# Antibody designs against a cyanobacterial Pleckstrin homology domain

The target is a bacterial Pleckstrin homology domain-containing protein from Cyanophyceae: MNLTLTADTFSVELEPMERFWAFHLGARIDIPRAHIQSVSSTMPPLSWRVLRAPGTGLPWLVAGTFYTELGREFWYITQRDRVLTLDLTSQDYYKRLILTVEDPSAWIAQLQPLL

The starting antibody, with VH and VL each numbered sequentially, is: VH: EVQLVESGGGLVQPGGSLRLSCAASGFTISFSVMHWVRQAPGKGLEWVASIFAYNGRTSYADSVKGRFTISADTSKNTAYLQMNSLRAEDTAVYYCARTFFGPGQYLFGANAFDYWGQGTLVTVSS VL: DIQMTQSPSSLSASVGDRVTITCRASQSIGNSLAWYQQKPGKAPKLLIYSASTLQSGVPSRFSGSRSGTDFTLTISSLQPEDFATYYCQQADVFDPRFTFGQGTKVEIK

In silico complex, binder last:
């Protein structure tokens, strides 16, 4: 998974196997930087309803589109103690992203001042 | 056409070691979670260990943690259970099983064990 | 630590009877529950996953349901081939400790 930040866009680029597990047709999720409302390394309390969106829910691999009390979310979780959580606007397709990344603290330091 | 074949069971003394094998065919274990489940004579089922071969994550029952190691060799399409420091209470038939992962599975929570091997008997005799 | 309490431990029934087996989880597991059938000398066979979804090839006389942490396996009209031991299993994906119930033996009356 490759994360990039430009002057106006935060992008999540999925590798081919990540697209397979997430059942995600596109290789990228592009978020306007101004749409990021909060960023944390906290795994939020997981609550779910009946899951009808494409994805994978295996031990140690929770990936795809999920519906929660917040609405539609994108998850790619392989380690619960190493996540980047992004809360987005109510206007965005995904209301929240929860992603296992190599260094969540580094991303928070880079993103938090821009909020 | 999915098959799981356990091997490596036998008689072993307390404190001994044994390695079980689970040879898979009809699917690739790289995309499955593999499990070991045991059943002592006349007793119920007890989950022992699981591995997701794709990312190498494992879990163990408290009764075997520190003594047993689950592993997978994707090139041989085989899962293993290394059993060390064996005790009399480890005497059981050992089954391997897989988590359901089939065509059209799109939903979270299908973690049942849809295919099981025939089992291999381990006897720990003092 | 999720414990699965299964009841009854055994029952006697006749062909054609409606049979009900219950399983209680010690904490919420959502729909992450499976039911298995095991005949003597054989490996277990999956009947139901996700609390209520029938596995392919399982007869429609088998059904599963959930009410909170209580789960039920029902056989609507018992057949001769249904005399076996039945196990419930929890399968929480976020804490994968695939605990089984103690089993319910269904015997010929």
């Amino acid at each position: 998974m490759n994360l990039t930040l430009t002057a106006d866009t935060f992008s999540v680029e999925l590798e081919p196997m990540e697209r397979f597990w997430a059942f995600h047709l596109g290789a990228r999720i592009d978020i306007p930087r101004a749409h990021i409302q909060s960023v944390s390394s906290t795994m939020p309390p997981l609550s779910w309803r009946v899951l009808r969106a494409p994805g994978t829910g295996l031990p140690w691999l929770v990936a795809g589109t999920f519906y929660t009390e917040l609405g539609r979310e994108f998850w790619y979780i392989t380690q619960r103690d190493r996540v980047l959580t992004l809360d987005l606007t109510s206007q965005d397709y995904y209301k929240r992203l929860i992603l296992t990344v190599e260094d969540p603290s580094a991303w928070i330091a880079q993103l938090q001042p821009l909020l | 056409e999915v098959q799981l074949v356990e091997s490596g069971g036998g008689l072993v003394q307390p404190g001994g070691s044994l390695r079980l094998s689970c040879a898979a065919s009809g699917f690739t274990i790289s995309f499955s979670v593999m499990h070991w489940v045991r059943q002592a004579p006349g007793k119920g089922l007890e989950w022992v260990a699981s591995i997701f071969a794709y990312n190498g994550r494992t879990s163990y029952a408290d009764s075997v943690k520190g003594r047993f190691t689950i592993s997978a060799d994707t090139s041989k399409n085989t899962a293993y259970l290394q059993m060390n420091s064996l005790r009399a209470e480890d005497t059981a038939v050992y089954y391997c099983a897989r988590t359901f992962f089939g065509p059209g599975q799109y939903l979270f929570g299908a973690n049942a064990f849809d295919y099981w091997g025939q089992g291999t008997l381990v006897t720990v005799s003092s | 630590d999720i414990q699965m309490t299964q009841s009854p431990s055994s029952l006697s029934a006749s062909v054609g009877d409606r049979v009900t087996i219950t399983c209680r989880a010690s904490q919420s597991i959502g729909n992450s529950l499976a039911w298995y059938q095991q005949k003597p000398g054989k490996a277990p066979k999956l009947l139901i996953y996700s609390a209520s979804t029938l596995q392919s090839g399982v007869p429609s006389r088998f059904s599963g349901s959930r009410s909170g942490t209580d789960f039920t396996l029902t056989i609507s009209s018992l057949q001769p081939e249904d005399f076996a031991t039945y196990y419930c299993q929890q399968a929480d994906v976020f804490d994968p400790r695939f605990t089984f119930g103690q089993g319910t033996k269904v015997e010929i009356k």

All structures and effects here are computed by comparing predicted interfaces, and none is measured.

## The CDR-H2 and CDR-H3 contacts

The first design changes VH arginine 57 to histidine and VH tyrosine 106 to phenylalanine. The arginine touches target Trp60 and hydrogen-bonds to Gln79; the tyrosine meets Phe23, Pro54 and Gly55. (Residues without VH or VL belong to the target.) The modelled interface improves, making this the parent sequence. VH His57 keeps both partners without the hydrogen bond, and VH Phe106 rests on Gly55. The contacts, mostly losses, do not explain the gain.

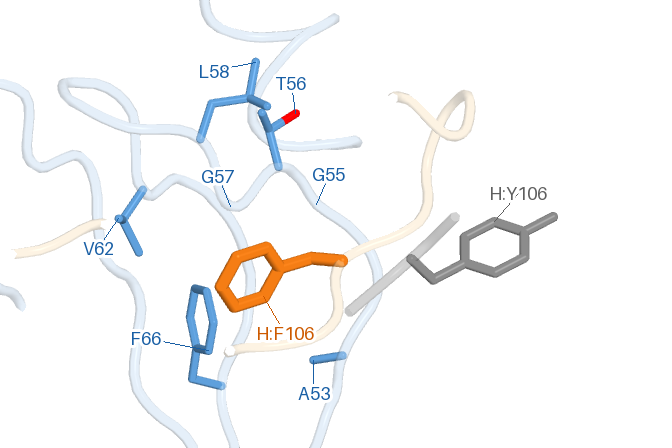
VH tyrosine 106 to phenylalanine near Gly55 and Phe66, with the old side chain gray, the new orange and target residues blue. In every panel, a dashed line is a polar contact in that particular model; only those that persist from model to model count as bonds in the text.

Next come VH serine 59 to glycine, beside Trp60; VH threonine 99 to glutamine, grazing Leu58; and VH phenylalanine 108 to histidine, against Val50, Val62, Phe66 and Trp75. The modelled interface is essentially unchanged, so the parent sequence stays. VH His108 loses that hydrophobic patch, perhaps offset by VH Gln99 reaching Leu58 and Pro59.

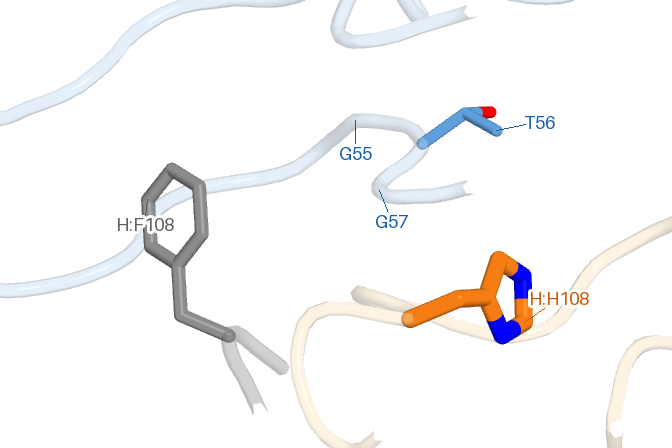
VH phenylalanine 108 to histidine, beside Gly55, Thr56 and Gly57.

Three replacements involve residues without steady target contacts: VH phenylalanine 100 to leucine, VH glycine 102 to phenylalanine and VL glycine 30 to threonine. Together they improve the modelled interface and enter the parent sequence. Only VH Leu100 even brushes the target, but VH Phe106 and VH Phe108 gain backbone hydrogen bonds to Ala53 and Leu51, suggesting an indirect effect on loop shape.

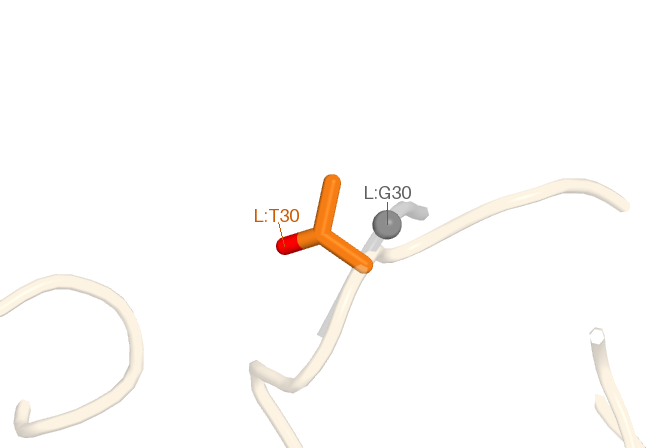
VL glycine 30 to threonine, with no target residue close enough to draw.

## Around Trp60 and the neighboring loops

The following design combines VH serine 50 to arginine, on Trp60; VH leucine 100 to phenylalanine, near Leu58; and VL phenylalanine 94 to methionine, among Leu46, Trp48, Val62 and Arg80. The modelled interface deteriorates sharply, leaving no reliable pose. A long, charged arginine may crowd Trp60, although its effect is not isolated.

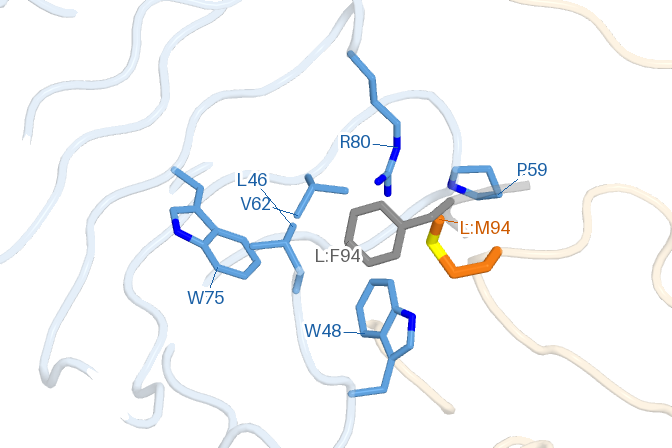
VL phenylalanine 94 to methionine, among Leu46, Trp48, Val62 and Arg80.

VH threonine 58 to alanine alters a marginal Trp60 contact, while VH phenylalanine 106 to leucine alters a residue lying on Thr56, Gly57 and Phe66. Here the modelled interface deteriorates. VH Leu106 still packs, but its backbone hydrogen bonds to Ala53 and Gly55 disappear, as does the bond from VH Phe108 to Leu51. The ring may help position the loop.

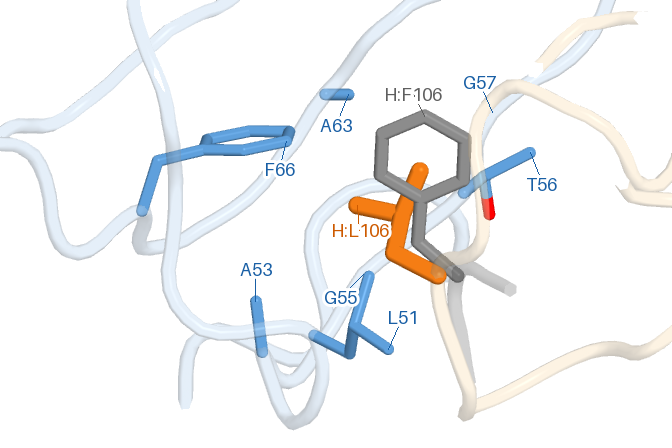
VH phenylalanine 106 to leucine, near Ala53, Gly55 and Phe66.

VH phenylalanine 52 to arginine is paired with VH serine 59 to aspartate. Both original residues touch Trp60, and the phenylalanine also meets Trp21, Leu58 and Leu61. A severe deterioration of the modelled interface follows, with no dependable pose. Burying charges against this hydrophobic surface is probably costly.

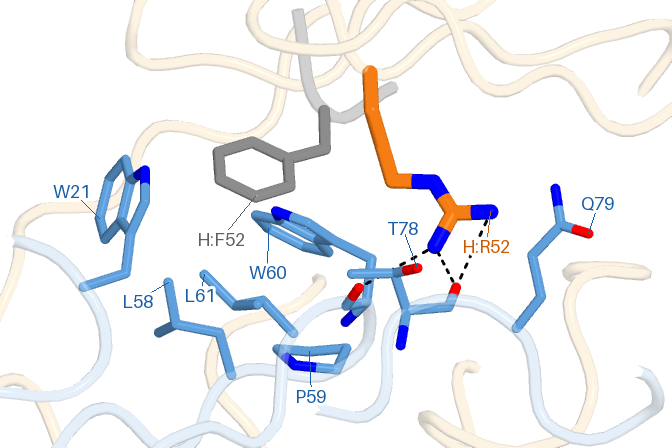
VH phenylalanine 52 to arginine, among Trp21, Leu58, Trp60 and Leu61.

In CDR-L3, a design changes VL phenylalanine 94 to tyrosine, at the patch containing Val62, and VL phenylalanine 98 to histidine, on Pro59. The modelled interface deteriorates greatly, and placement becomes uncertain. Both replacements add polar atoms that may lack hydrogen-bond partners.

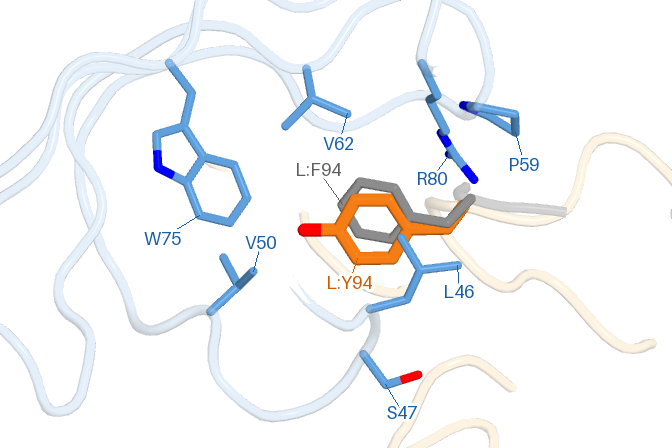
VL phenylalanine 94 to tyrosine, near Leu46, Val62, Trp75 and Arg80.

## The Trp21 helix and the CDR-H3 surface

VH tyrosine 54 to asparagine accompanies VH phenylalanine 108 to leucine. The tyrosine covers Met17 and Trp21 and hydrogen-bonds to the latter; the phenylalanine contacts Trp48, Val50, Leu51 and Phe66. The modelled interface deteriorates markedly. VH Leu108 keeps most partners, whereas VH Asn54 scarcely reaches Trp21 and VH Asn55 loses its bond to the Trp60 backbone. Losing the tyrosine seems the likelier cause.

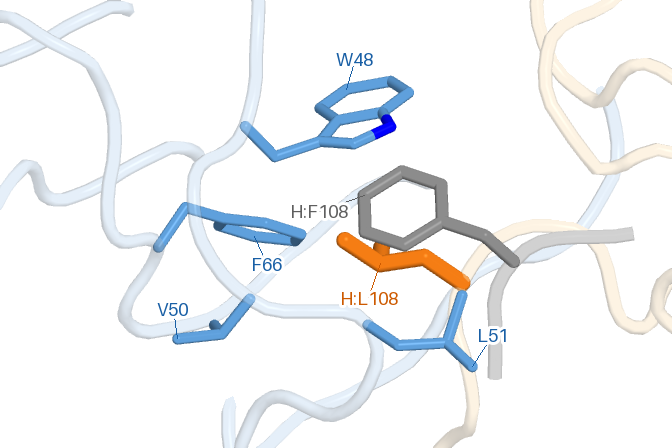
VH phenylalanine 108 to leucine, beside Trp48, Val50, Leu51 and Phe66.

Another design makes VH serine 59 to alanine and VL proline 96 to methionine, both on Trp60, plus VH glycine 104 to asparagine, whose backbone bonds to Gly55. The modelled interface deteriorates so far that no pose is credible. Glycine and proline have distinctive backbone preferences, so either loop may be distorted.

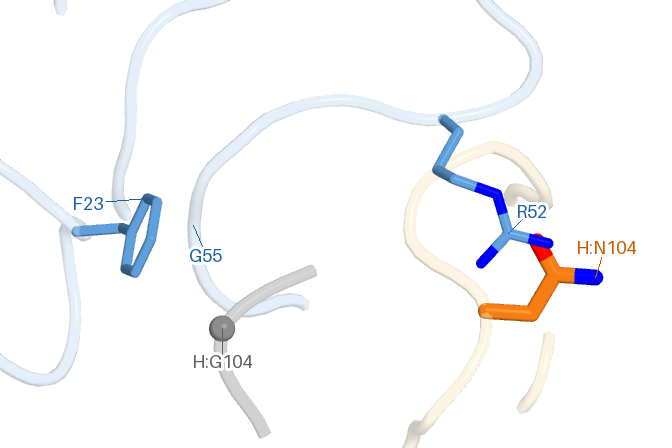
VH glycine 104 to asparagine, near Phe23, Arg52 and Gly55.

Next are VH serine 50 to proline, against Trp60; VH tyrosine 54 to phenylalanine, against Met17 and Trp21; and VH leucine 107 to asparagine, against Arg52. With these, the modelled interface deteriorates. VH Pro50 and VH Phe54 keep their packing, but the Trp21 hydrogen bond goes with the hydroxyl. VH Asn107 disengages and CDR-H3 loses backbone bonds to Gly55 and Leu51; any of these losses could contribute.

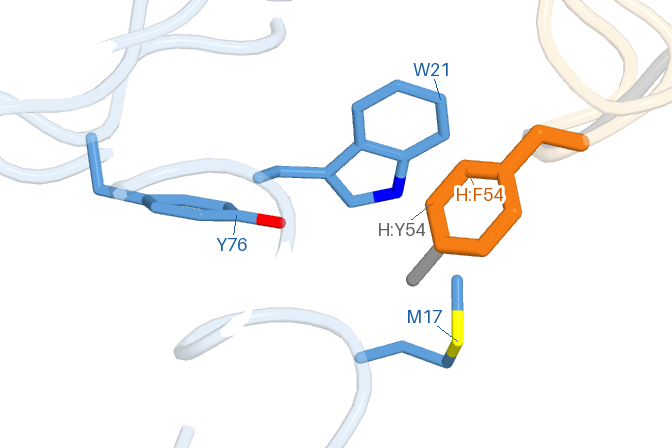
VH tyrosine 54 to phenylalanine, beside Met17, Trp21 and Tyr76.

VH phenylalanine 108 to aspartate puts a charge where a ring meets Trp48, Val50, Leu51 and Phe66. It comes with VL alanine 91 to glycine, which has no steady contact. The modelled interface improves, and both join the parent sequence. The pose shifts: VH Asp108 forms a salt bridge with Arg49, on which VH Phe106 now packs. Charge pairing plausibly compensates for the lost ring, though the glycine may also help.

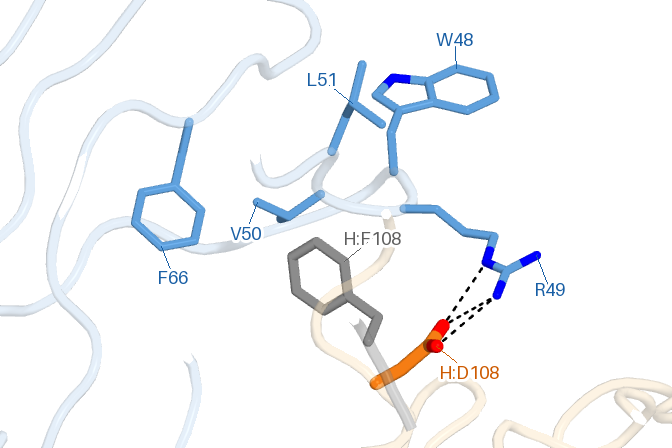
VH phenylalanine 108 to aspartate, near Trp48, Arg49 and Leu51.

From this parent sequence come VH tyrosine 54 to arginine, at Met17 and Trp21, and VH aspartate 108 to proline, at Arg49. The result is a steep deterioration of the modelled interface. VH Arg54 still packs but loses the Trp21 hydrogen bond, while VH Pro108 trades the salt bridge for contact with Trp48. Packing alone apparently cannot replace these polar links.

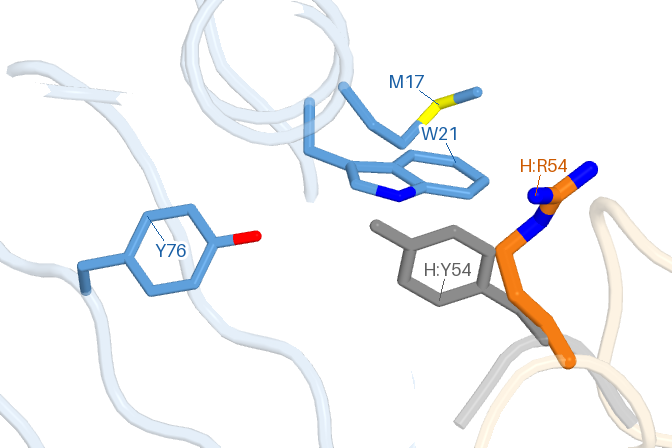
VH tyrosine 54 to arginine, beside Met17, Trp21 and Tyr76.

## CDR-L3 and the central hydrophobic surface

VH tyrosine 54 to tryptophan enlarges the ring on Met17 and Trp21, while VL aspartate 92 to lysine reverses a charge paired with Arg80. Under this pair the modelled interface deteriorates substantially. The pose shifts, and VH Trp54 packs without the hydrogen bond. VL Lys92 makes no steady contact, possibly because Arg80 repels it.

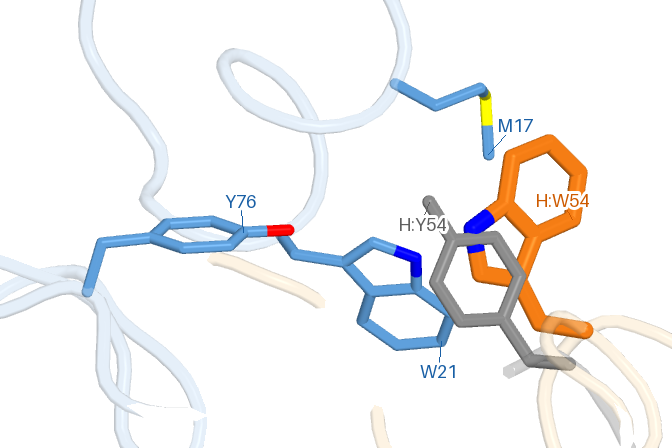
VH tyrosine 54 to tryptophan, beside Met17, Trp21 and Tyr76.

VH valine 33 to leucine is tried with VL phenylalanine 94 to aspartate. The valine sits on Pro59 and Trp60, and the phenylalanine now meets Met43, Val62, Trp75, Ile77 and Arg80. The modelled interface deteriorates drastically, without a trustworthy pose. Despite nearby Arg80, this largely hydrophobic pocket probably disfavors aspartate, and the leucine may be too bulky.

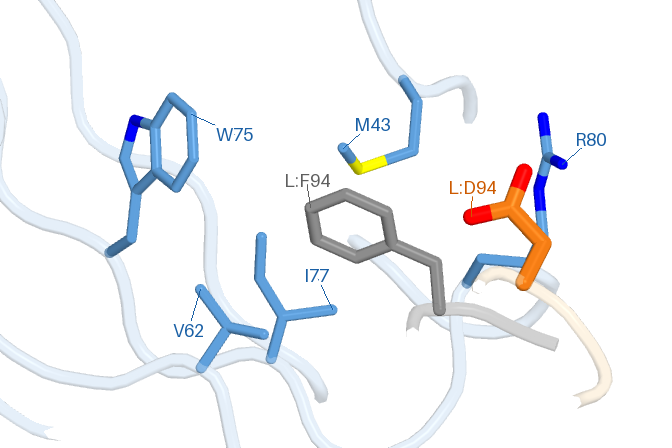
VL phenylalanine 94 to aspartate, among Met43, Val62, Trp75, Ile77 and Arg80.

VL phenylalanine 94 to methionine returns in that pocket, alongside VH leucine 107 to tyrosine. The leucine packs on Val50 and Val62 and bonds to the Val50 backbone. Deterioration of the modelled interface follows. VL Met94 retains the pocket contacts, but VH Tyr107 only skims the target and the Arg49 salt bridge disappears, suggesting that the larger ring displaces CDR-H3.

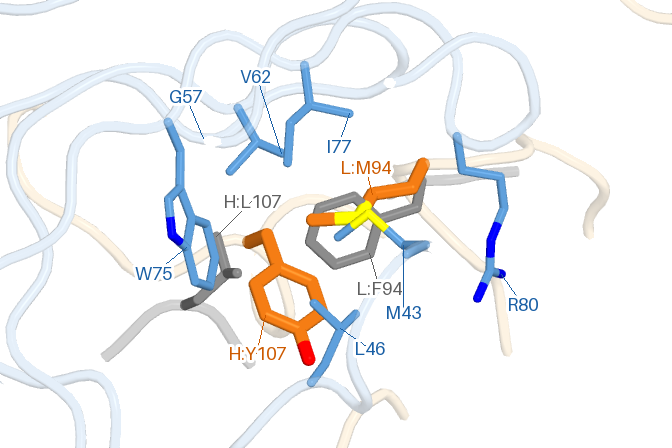
VL phenylalanine 94 to methionine and VH leucine 107 to tyrosine, near Leu46, Val62 and Trp75.

One design combines VH isoleucine 51 to threonine, grazing Trp60; VH phenylalanine 52 to tyrosine, among Trp21, Leu58, Trp60 and Leu61; and VL proline 96 to methionine, on Pro59 and Trp60. The modelled interface deteriorates heavily, yielding no convincing pose. A buried hydroxyl or the missing proline could be responsible.

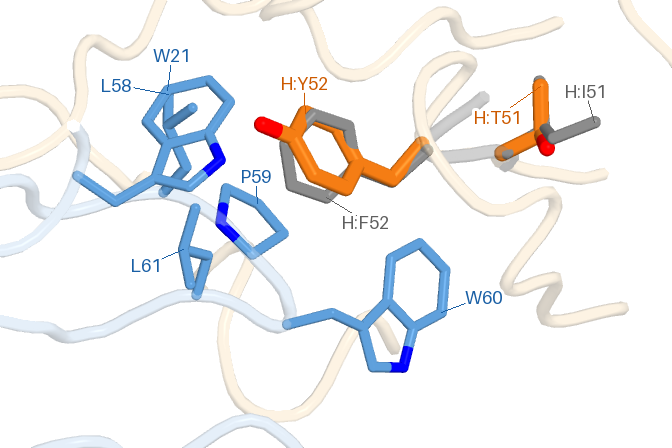
VH phenylalanine 52 to tyrosine and VH isoleucine 51 to threonine, near Trp21, Leu58 and Trp60.

VH valine 33 to leucine, on Pro59 and Trp60, is now paired with VH leucine 107 to isoleucine, on Val50 and Val62. Again the modelled interface deteriorates severely, and no reliable pose emerges. Both replacements stay hydrophobic, so size or branching probably matters.

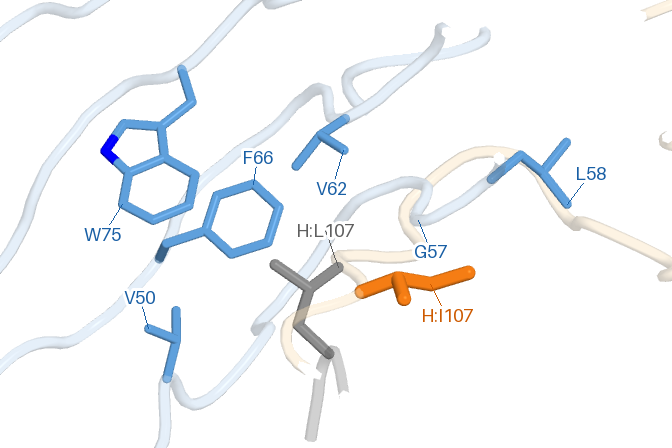
VH leucine 107 to isoleucine, near Val50, Leu58 and Val62.

## What the target asks of a binder

The best design carries VH His57, Leu100, Phe102, Phe106 and Asp108, with VL Thr30 and Gly91. Its modelled interface is much improved over the start, though predicted with only moderate confidence.

Its sequence is: VH: EVQLVESGGGLVQPGGSLRLSCAASGFTISFSVMHWVRQAPGKGLEWVASIFAYNGHTSYADSVKGRFTISADTSKNTAYLQMNSLRAEDTAVYYCARTLFFPGQFLDGANAFDYWGQGTLVTVSS VL: DIQMTQSPSSLSASVGDRVTITCRASQSITNSLAWYQQKPGKAPKLLIYSASTLQSGVPSRFSGSRSGTDFTLTISSLQPEDFATYYCQQGDVFDPRFTFGQGTKVEIK

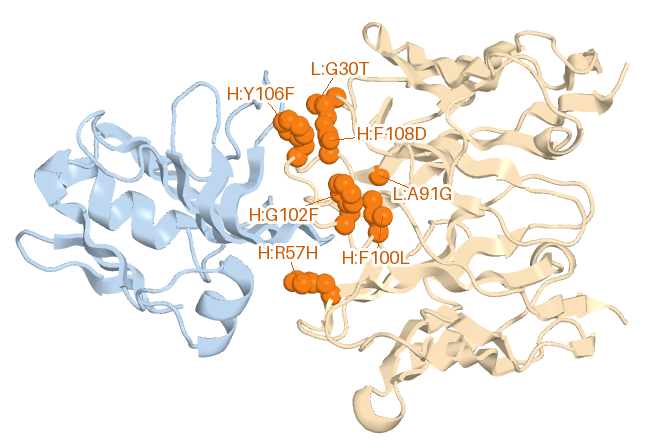
The final complex, with the target pale blue, the binder pale orange and the changed side chains as orange spheres.

The predictions favor a closely fitted hydrophobic center around Leu58, Pro59 and Trp60, built from aromatic VH Phe52, compact VH Val33 and VL Pro96, and small VH Ser50 and Ser59. Beside it, they favor VH Tyr54 for both packing and hydrogen bonding to Trp21, and a nonpolar ring at VL 94 against Val62, Trp75 and Ile77.

In CDR-H3, they favor VH Phe106 on Arg49 and Leu51, VH Leu107 on Val50 and Val62, and backbone hydrogen bonds to Val50 and Arg52. Acidic residues suit positions that pair with target arginines: VH Asp108 with Arg49, and VL Asp92 with Arg80.

They disfavor charges or extra bulk around Trp60, polar groups at VL 94, and replacing VH Tyr54, VH Leu107 or VL Pro96. Because every design changes several residues, these position-specific preferences remain inferences.